Designing a minibinder against Acetobacter CheY

The site on the target, chemotaxis protein CheY from Acetobacter, poses a problem of mixed chemistry. Acidic and other polar side chains lie among alanines, leucines and a proline, spread over helices and loops. A binder has to cover the nonpolar surface while compensating polar groups for the water they lose.

Target sequence: MTARGRVHVVDDDADVRGSLDSLLRSENFEIFLHENSAVFLEAYDPLMPACLLLDIRLEKEDGLEVQEKLLAEDIRLPVVIMTGHGDVPSAVRSMKQGAVDFLSKPFSDDALLAALDKALSADRERLRAQNDRSALDALYATLTPREKDVAILAVSGLMNKQIAAELGIETITVKVHRGKVMRKMEARSLADLVRMLEALGVRIWRDRRTVG

Starting binder, 72 residues: MKLSKSEIRDALNILYNLMKILARRAREAGEQEELKRVWEKIRERLDREPFSRKPKVPRRYVKKYIDEELDR

Predicted starting complex, target first:
Amino acid sequence: MTARGRVHVVDDDADVRGSLDSLLRSENFEIFLHENSAVFLEAYDPLMPACLLLDIRLEKEDGLEVQEKLLAEDIRLPVVIMTGHGDVPSAVRSMKQGAVDFLSKPFSDDALLAALDKALSADRERLRAQNDRSALDALYATLTPREKDVAILAVSGLMNKQIAAELGIETITVKVHRGKVMRKMEARSLADLVRMLEALGVRIWRDRRTVG
Amino acid sequence: MKLSKSEIRDALNILYNLMKILARRAREAGEQEELKRVWEKIRERLDREPFSRKPKVPRRYVKKYIDEELDR
């Protein structure tokens, strides 16, 4: 099933939670209702795209303090603030703390849905980029130390004979390692491998005897 | 101070992606049980310093997803 996205709601008003539950389920969102931030933190899955719809005024905690808690815990999901009518100062403060949007109560269904779609789109992109980098790091971690040596020299422009000389091994052994590097890195070309190692920040080898 | 919260999160994400790669390769090579034994050792260590210092949510979900991947 392709859900429209995961929405966590923190609001201590049961009637508000019930109204949001009804609307968002009908709009194909996967909704998680929480009466306070502690319950949210226990339920939050940081590996799944999501957003937080957070009431700024909670009876037992301040929504601005909740935002500070998320920052201190390095929780990066987008936050959409719900505010009371005319509470511009709180909305401004929440946006300065990194909320991605705010909704003044009472808000229209359309305004709510648009804010949630925008927030979820942003979180999907954030997690995709994070996963792309982590997946690349994971591929590199599967290389042996010798395979890393060969990969670095190959992307630095050395031919197999030159790599063999630098490492004190035979050219046929370099060819074997190079094949393993390409397969393990899932690189389709040397150019692809160059882009991967650059993205990883791997230091490119240079022959200091070569004048530029 | 040692590792930051963000550095530990990044390490957990890398671990998850690495275990996905290894699980796929182990299935192809018929080595799933050996990989499960290695994972159980790693899994236990995630409850120790420095990982135990951080909010439990990321560790809980990484463990869950790796467990699921190894049972595929």
């Amino acid at each position: 099933m392709t859900a429209r996205g995961r929405v966590h709601v923190v609001d201590d008003d049961a009637d508000v939670r019930g109204s949001l539950d009804s609307l968002l389920r009908s709009e194909n969102f996967e909704i998680f209702l929480h009466e306070n931030s502690a319950v949210f933190l226990e339920a939050y899955d940081p590996l799944m795209p999501a957003c937080l719809l957070l009431d700024i005024r909670l009876e037992k905690e301040d929504g601005l303090e909740v935002q500070e808690k998320l920052l201190a815990e390095d929780i990066r999901l987008p936050v959409v603030i719900m505010t009371g009518h005319g509470d511009v100062p709180s909305a401004v403060r929440s946006m300065k703390q990194g909320a991605v949007d705010f909704l003044s109560k009472p808000f229209s269904d359309d305004a709510l849905l648009a804010a949630l779609d925008k927030a979820l789109s942003a979180d999907r992109e954030r997690l995709r980029a994070q996963n792309d980098r982590s997946a690349l790091d994971a591929l590199y971690a599967t290389l042996t130390p010798r395979e890393k040596d060969v990969a670095i020299l190959a992307v630095s422009g050395l031919m197999n004979k030159q790599i063999a000389a630098e490492l004190g091994i035979e050219t046929i052994t370099v060819k074997v390692h190079r094949g393993k590097v390409m397969r393990k890195m899932e690189a389709r070309s040397l150019a692809d491998l160059v882009r991967m190692l650059e993205a990883l920040g791997v230091r490119i080898w240079r022959d200091r005897r070569t004048v530029g | 101070m040692k590792l930051s919260k963000s550095e530990i999160r990044d390490a957990l994400n890398i671990l998850y992606n690495l275990m996905k790669i290894l699980a796929r390769r182990a299935r192809e090579a018929g080595e799933q049980e050996e990989l499960k034994r290695v994972w159980e050792k790693i899994r236990e260590r995630l409850d120790r310093e420095p990982f135990s210092r951080k909010p439990k949510v990321p560790r809980r979900y990484v463990k869950k997803y790796i467990d699921e991947e190894l049972d595929r």

All structures and outcomes here are predictions from models, and none has been checked by experiment.

At the start, binder helix 1 runs along the target helix spanning Q130 to T142, reaching target D74 at one end and K184 and E186 at the other. A binder loop meets target E73, and binder helix 3 covers target E42 to L47. Each variant is made from, and compared with, the parent sequence, meaning the best design so far.

1. N13L outperforms the starting binder in silico. In helix 1, the asparagine only grazes target L47, Q130 and S134, whereas leucine settles against Q130. A nonpolar side chain probably makes better use of this spot than an amide with no steady hydrogen-bond partner. N13L is carried forward.

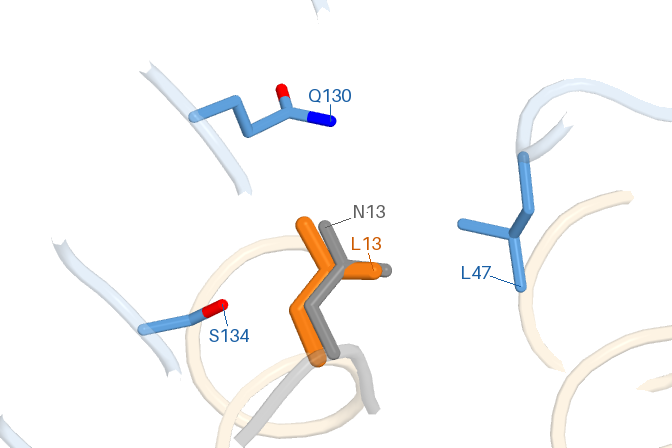
N13L beside target L47, Q130 and S134, with the old side chain in gray, the new one in orange and target residues in blue. In every panel, a dashed line is a polar contact in that particular model; the description keeps to bonds found in a majority of the models.

2. I14Q underperforms the parent sequence by a wide margin. The helix 1 isoleucine rests against target S134 and D137, while glutamine merely brushes these and A138. New contacts appear elsewhere, but binder Y61 loses a hydrogen bond to the backbone of target Y44. Even beside polar target residues, nonpolar packing seems to be what this position supplies.

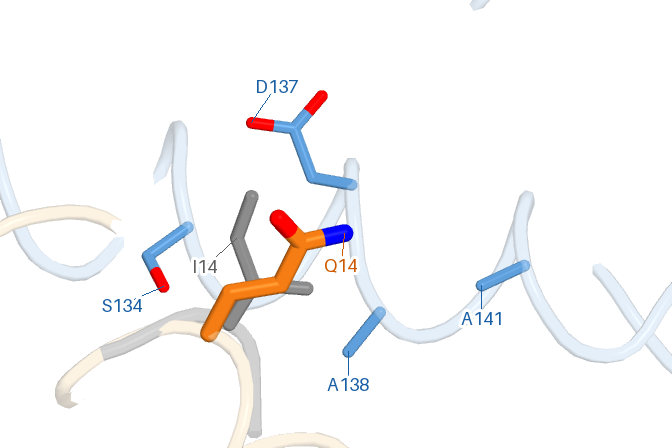
I14Q with target S134, D137, A138 and A141.

3. K54Y strongly outperforms the parent sequence. This loop position gives up a salt bridge to target E73, and the tyrosine both lies against target D74 and hydrogen-bonds to it. Binder R9 also gains contact with target R76. A ring that covers surface while placing a hydrogen bond may be worth more than a flexible charge pair. K54Y is kept.

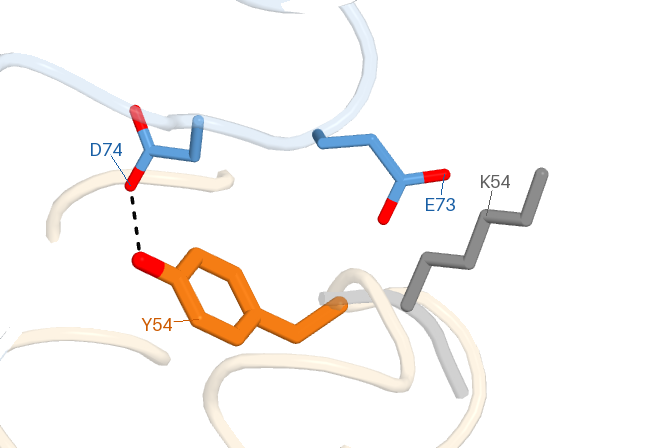
K54Y with target E73 and D74.

4. With P55A, the design underperforms. Proline in the binder loop sits against target E73, which alanine hardly reaches, and neighboring binder Y54 loses its hold on target D74. Because proline restricts the backbone, it plausibly shapes the loop that presents the tyrosine.

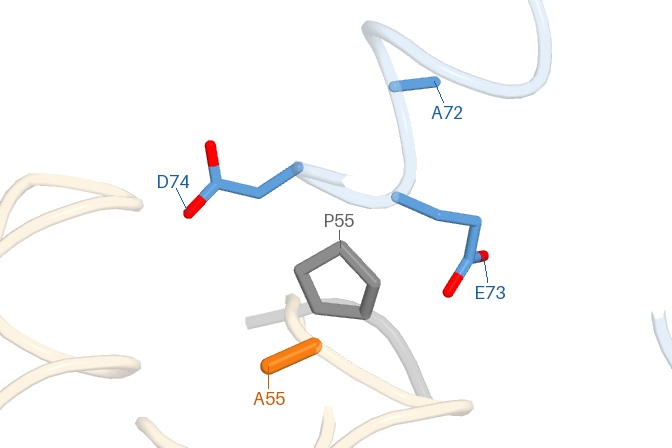
P55A with target A72, E73 and D74.

5. R25M/Y54V underperforms severely. In the parent sequence, R25 of helix 1 contacts target T142 and hydrogen-bonds to the backbone of target K184, while binder Y54 engages target D74. Neither new side chain can donate such a bond. The variant cannot be placed reliably on the target, however, and the two substitutions cannot be judged separately.

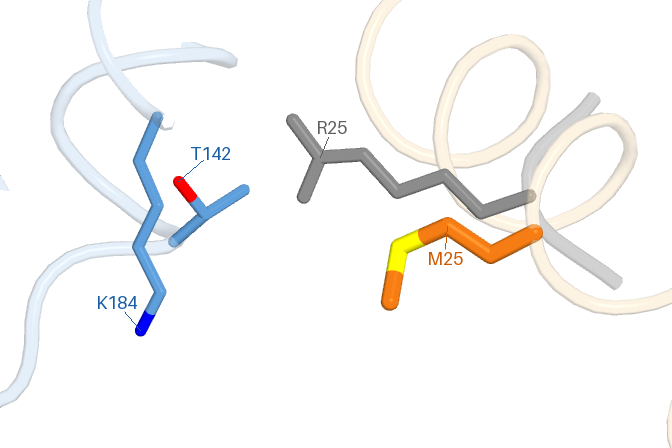
R25M with target T142 and K184.

6. I21M greatly underperforms in silico. The helix 1 isoleucine fits against target A138 and L139, but methionine lies against T142 instead. Binder R25 loses its contacts with target T142 and K184, and binder R60 its salt bridge to target E42. The longer chain may intrude on the space R25 uses, so being hydrophobic appears insufficient here.

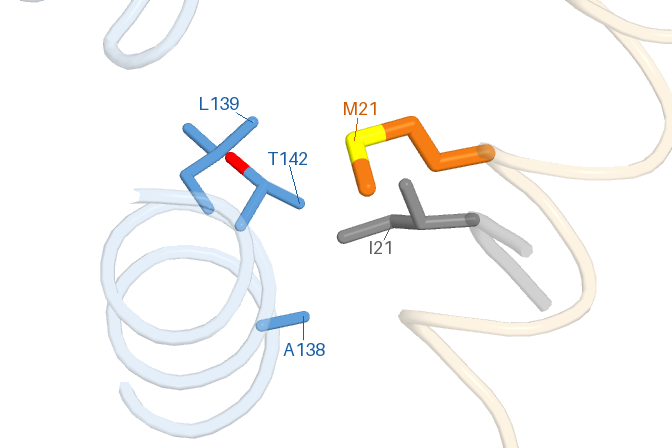
I21M with target A138, L139 and T142.

7. The helix 1 pair N17L/R24H also underperforms heavily. It removes an amide that hydrogen-bonds to target N131 and S134, and an arginine that forms a salt bridge with target E186. Leucine cannot make those bonds, and histidine is shorter than arginine and mostly neutral. Without a dependable model of the complex, either loss could be responsible.

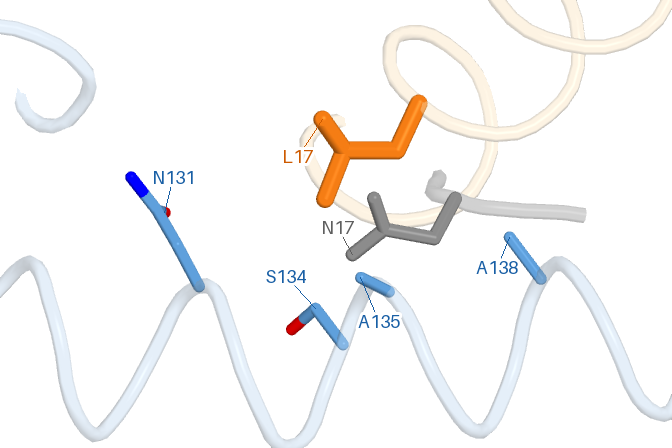
N17L with target N131, S134, A135 and A138.

8. L13T/L18Y falls far below the parent sequence. Within helix 1, a small polar residue replaces the leucine resting on target Q130, and a bulky ring replaces one that skims target A138 and T142. Lost packing and crowding are both conceivable, but the predicted arrangement is too uncertain to distinguish them.

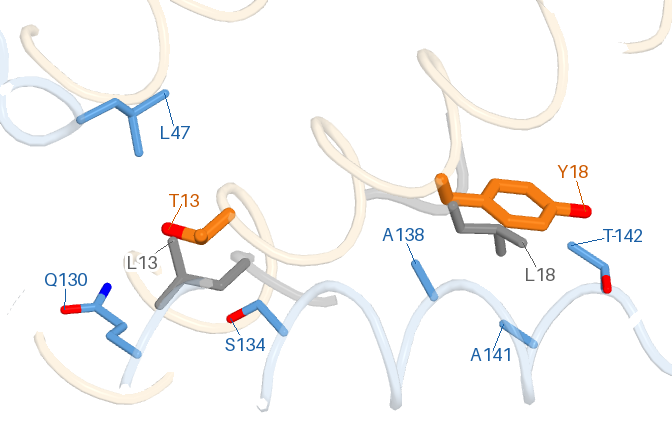
L13T/L18Y with target L47, Q130, S134, A138, A141 and T142.

9. R25I underperforms sharply. Arginine reaches target T142 and the K184 backbone, whereas isoleucine makes no lasting contact, and binder I21 picks up T142 instead. This single substitution suggests that the end of helix 1 benefits from a long hydrogen-bond donor.

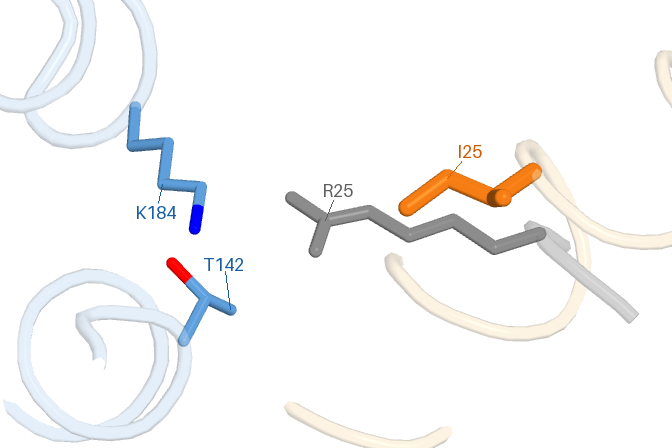
R25I with target T142 and K184.

10. K5F leaves the design underperforming by a large margin. Early in helix 1, lysine lies against target D74, while phenylalanine meets target I75 and the whole binder shifts. Despite fresh contacts, the hydrogen bonds from binder N17 to target S134 and from binder Y54 to target D74 disappear. The ring's local gain seems to come at the cost of the wider fit.

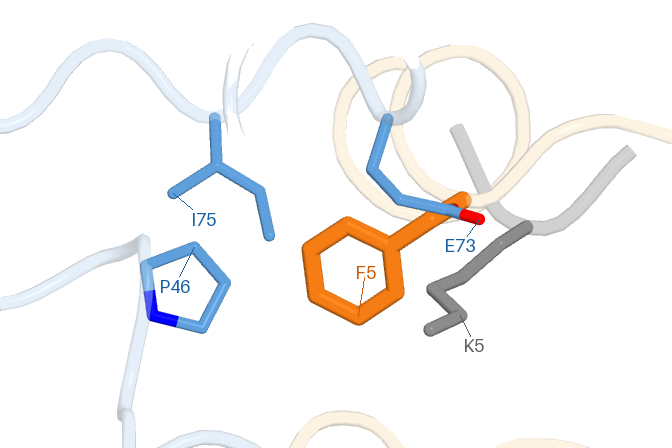
K5F with target P46, E73 and I75, the old binder laid onto the new pose.

11. Y61K underperforms the parent sequence. On helix 3, lysine preserves the hydrogen bond to the backbone of target A43 and the contacts with Y44 and D45, but loses P46. Binder N17 and Y54 also lose hydrogen bonds to target S134 and D74, respectively. Aromatic rings pair well with proline, which may explain tyrosine's advantage.

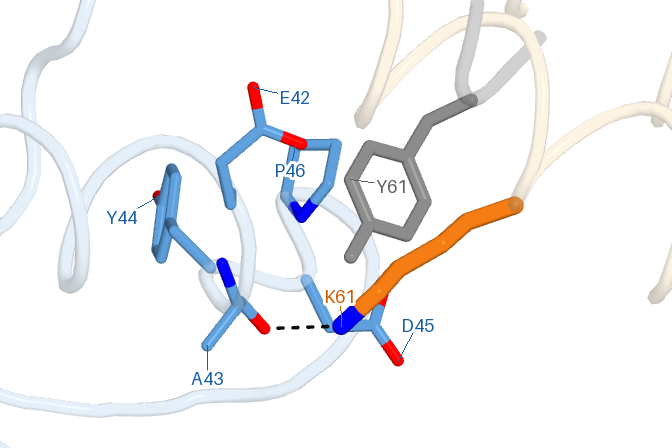
Y61K with target E42, A43, Y44, D45 and P46.

12. Y54F underperforms drastically in silico. Only a hydroxyl is removed, yet the loop residue loses both its hydrogen bond and its packing with target D74 and finds no other steady partner. The hydroxyl probably holds the ring in place.

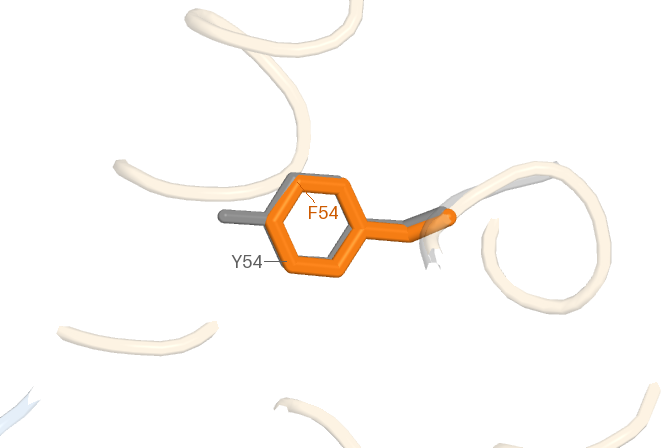
Y54F, with the old binder laid onto the new pose and no target residue near enough to draw.

13. For Y16T/R60S, the underperformance is again large. Binder Y16 in helix 1 has no persistent target contact, while R60 in helix 3 pairs with target E42, a salt bridge that serine cannot form. The tyrosine might support the binder's own fold, but no trustworthy structure emerges to clarify either substitution's role.

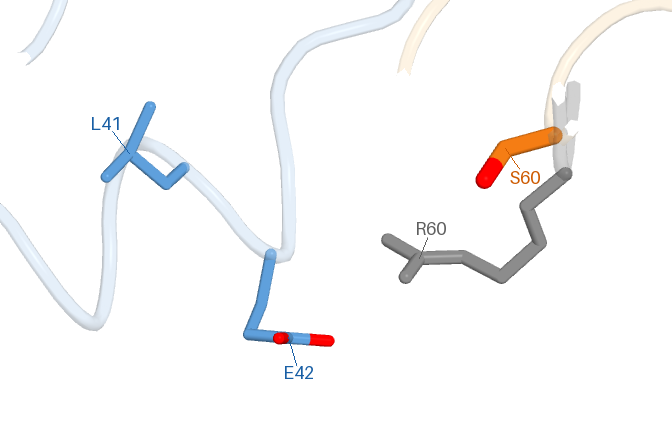
R60S with target L41 and E42, the variant laid onto the parent's pose.

14. L18I underperforms. The helix 1 leucine is only in glancing contact with target A138 and T142, and isoleucine sits more firmly against A138 and A141. The contacts do not explain the result, although beta-branched residues are generally less favorable in helices.

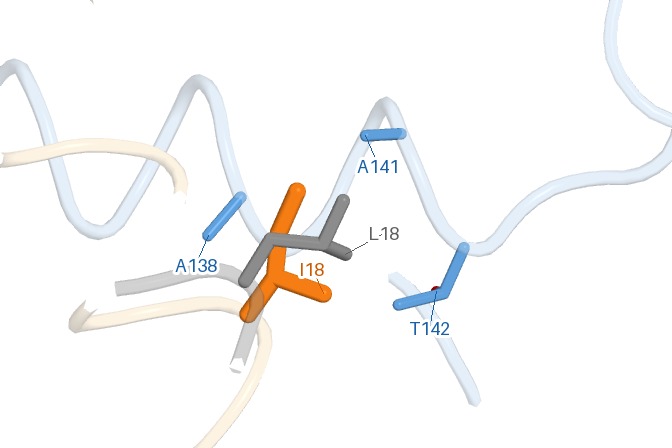
L18I with target A138, A141 and T142.

15. N17F/P58Y outperforms the parent sequence in silico. In helix 1, phenylalanine gives up the hydrogen bonds to target N131 and S134 and lies across N131, S134 and A135. In helix 3, tyrosine covers target P46 and L47, where proline scarcely met P46. Binder L13 and I14 also extend their contacts. Broader packing probably outweighs the lost bonds, though neither substitution can be credited alone. Both are carried forward.

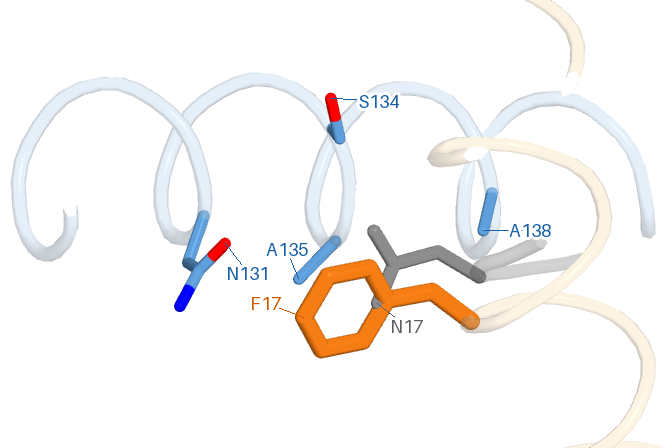
N17F with target N131, S134, A135 and A138.

16. V57I/Y61N greatly underperforms the new parent sequence. On helix 3, isoleucine firms up valine's light contacts with target Y44 and P46, but asparagine retains only P46, losing Y44, D45 and the backbone bond to A43. Binder Y54 and P55 also release target D74 and E73. Losing the ring is a plausible cause, consistent with Y61K, but V57I may contribute.

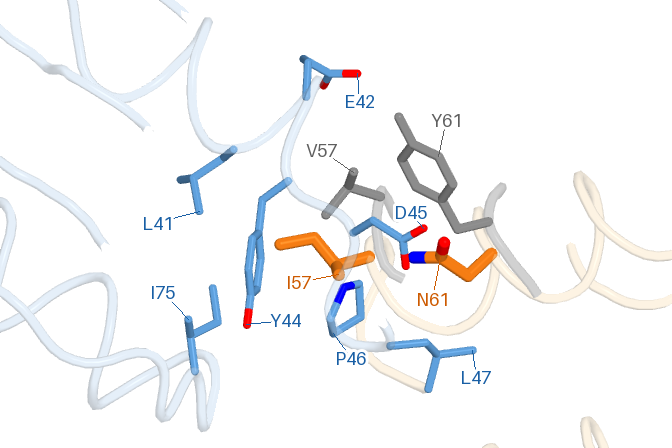
V57I/Y61N with target L41, E42, Y44, D45, P46, L47 and I75.

17. S6R performs about level with the parent sequence. Serine and arginine alike only brush target D74 from helix 1, so placing a positive charge near this acid yields no salt bridge. The substitution is not kept.

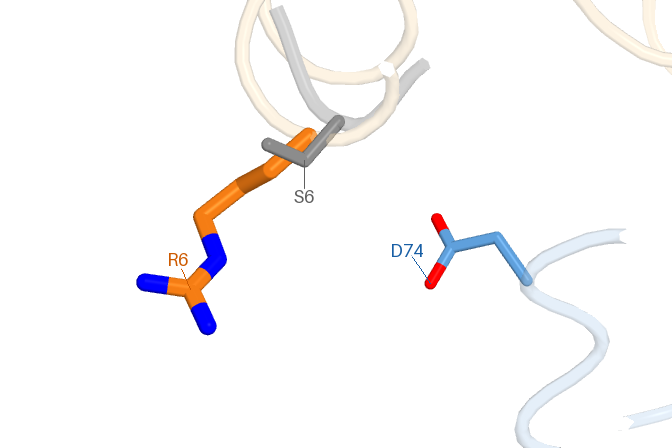
S6R with target D74.

The best design overall is variant 15, which carries N13L/N17F/K54Y/P58Y. It far outperforms the starting binder in silico, and its interface is predicted with confidence.

Final sequence: MKLSKSEIRDALLILYFLMKILARRAREAGEQEELKRVWEKIRERLDREPFSRYPKVYRRYVKKYIDEELDR

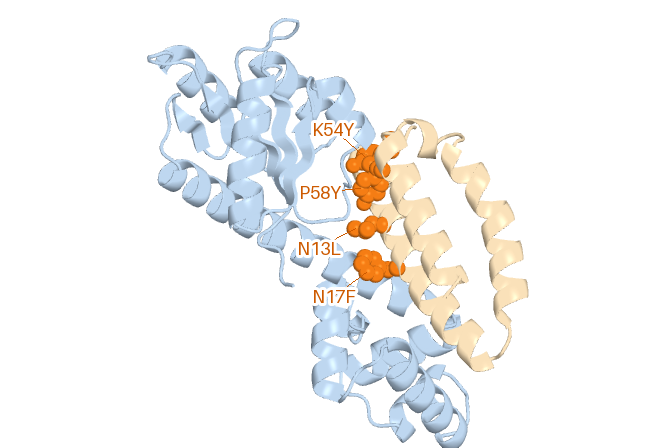
The final complex, with the target in pale blue, the binder in pale orange and side chains that differ from the start as orange spheres.

The predictions favor a nonpolar face on binder helix 1 against target Q130 to L139, with leucine at 13, isoleucine at 14 and 21, and phenylalanine at 17. At the end of that face, they favor arginine at 25, which reaches target T142 and the K184 backbone. In the binder loop, they prefer a tyrosine at 54 that hydrogen-bonds to target D74, with proline beside it. On helix 3, tyrosines at 58, 61 and 65 cover target Y44 to L47. The support for binder F17 and Y58 is joint, and Y65 is never varied.

The models disfavor swapping the helix 1 isoleucines for longer, flexible side chains, shortening binder R25, and removing the hydroxyl of binder Y54 or the ring of Y61. They also argue against phenylalanine at 5 and isoleucine at 18, even though each makes new contacts. Added packing looks most useful when it leaves the hydrogen bonds to target D74 and to the A43 and K184 backbones intact.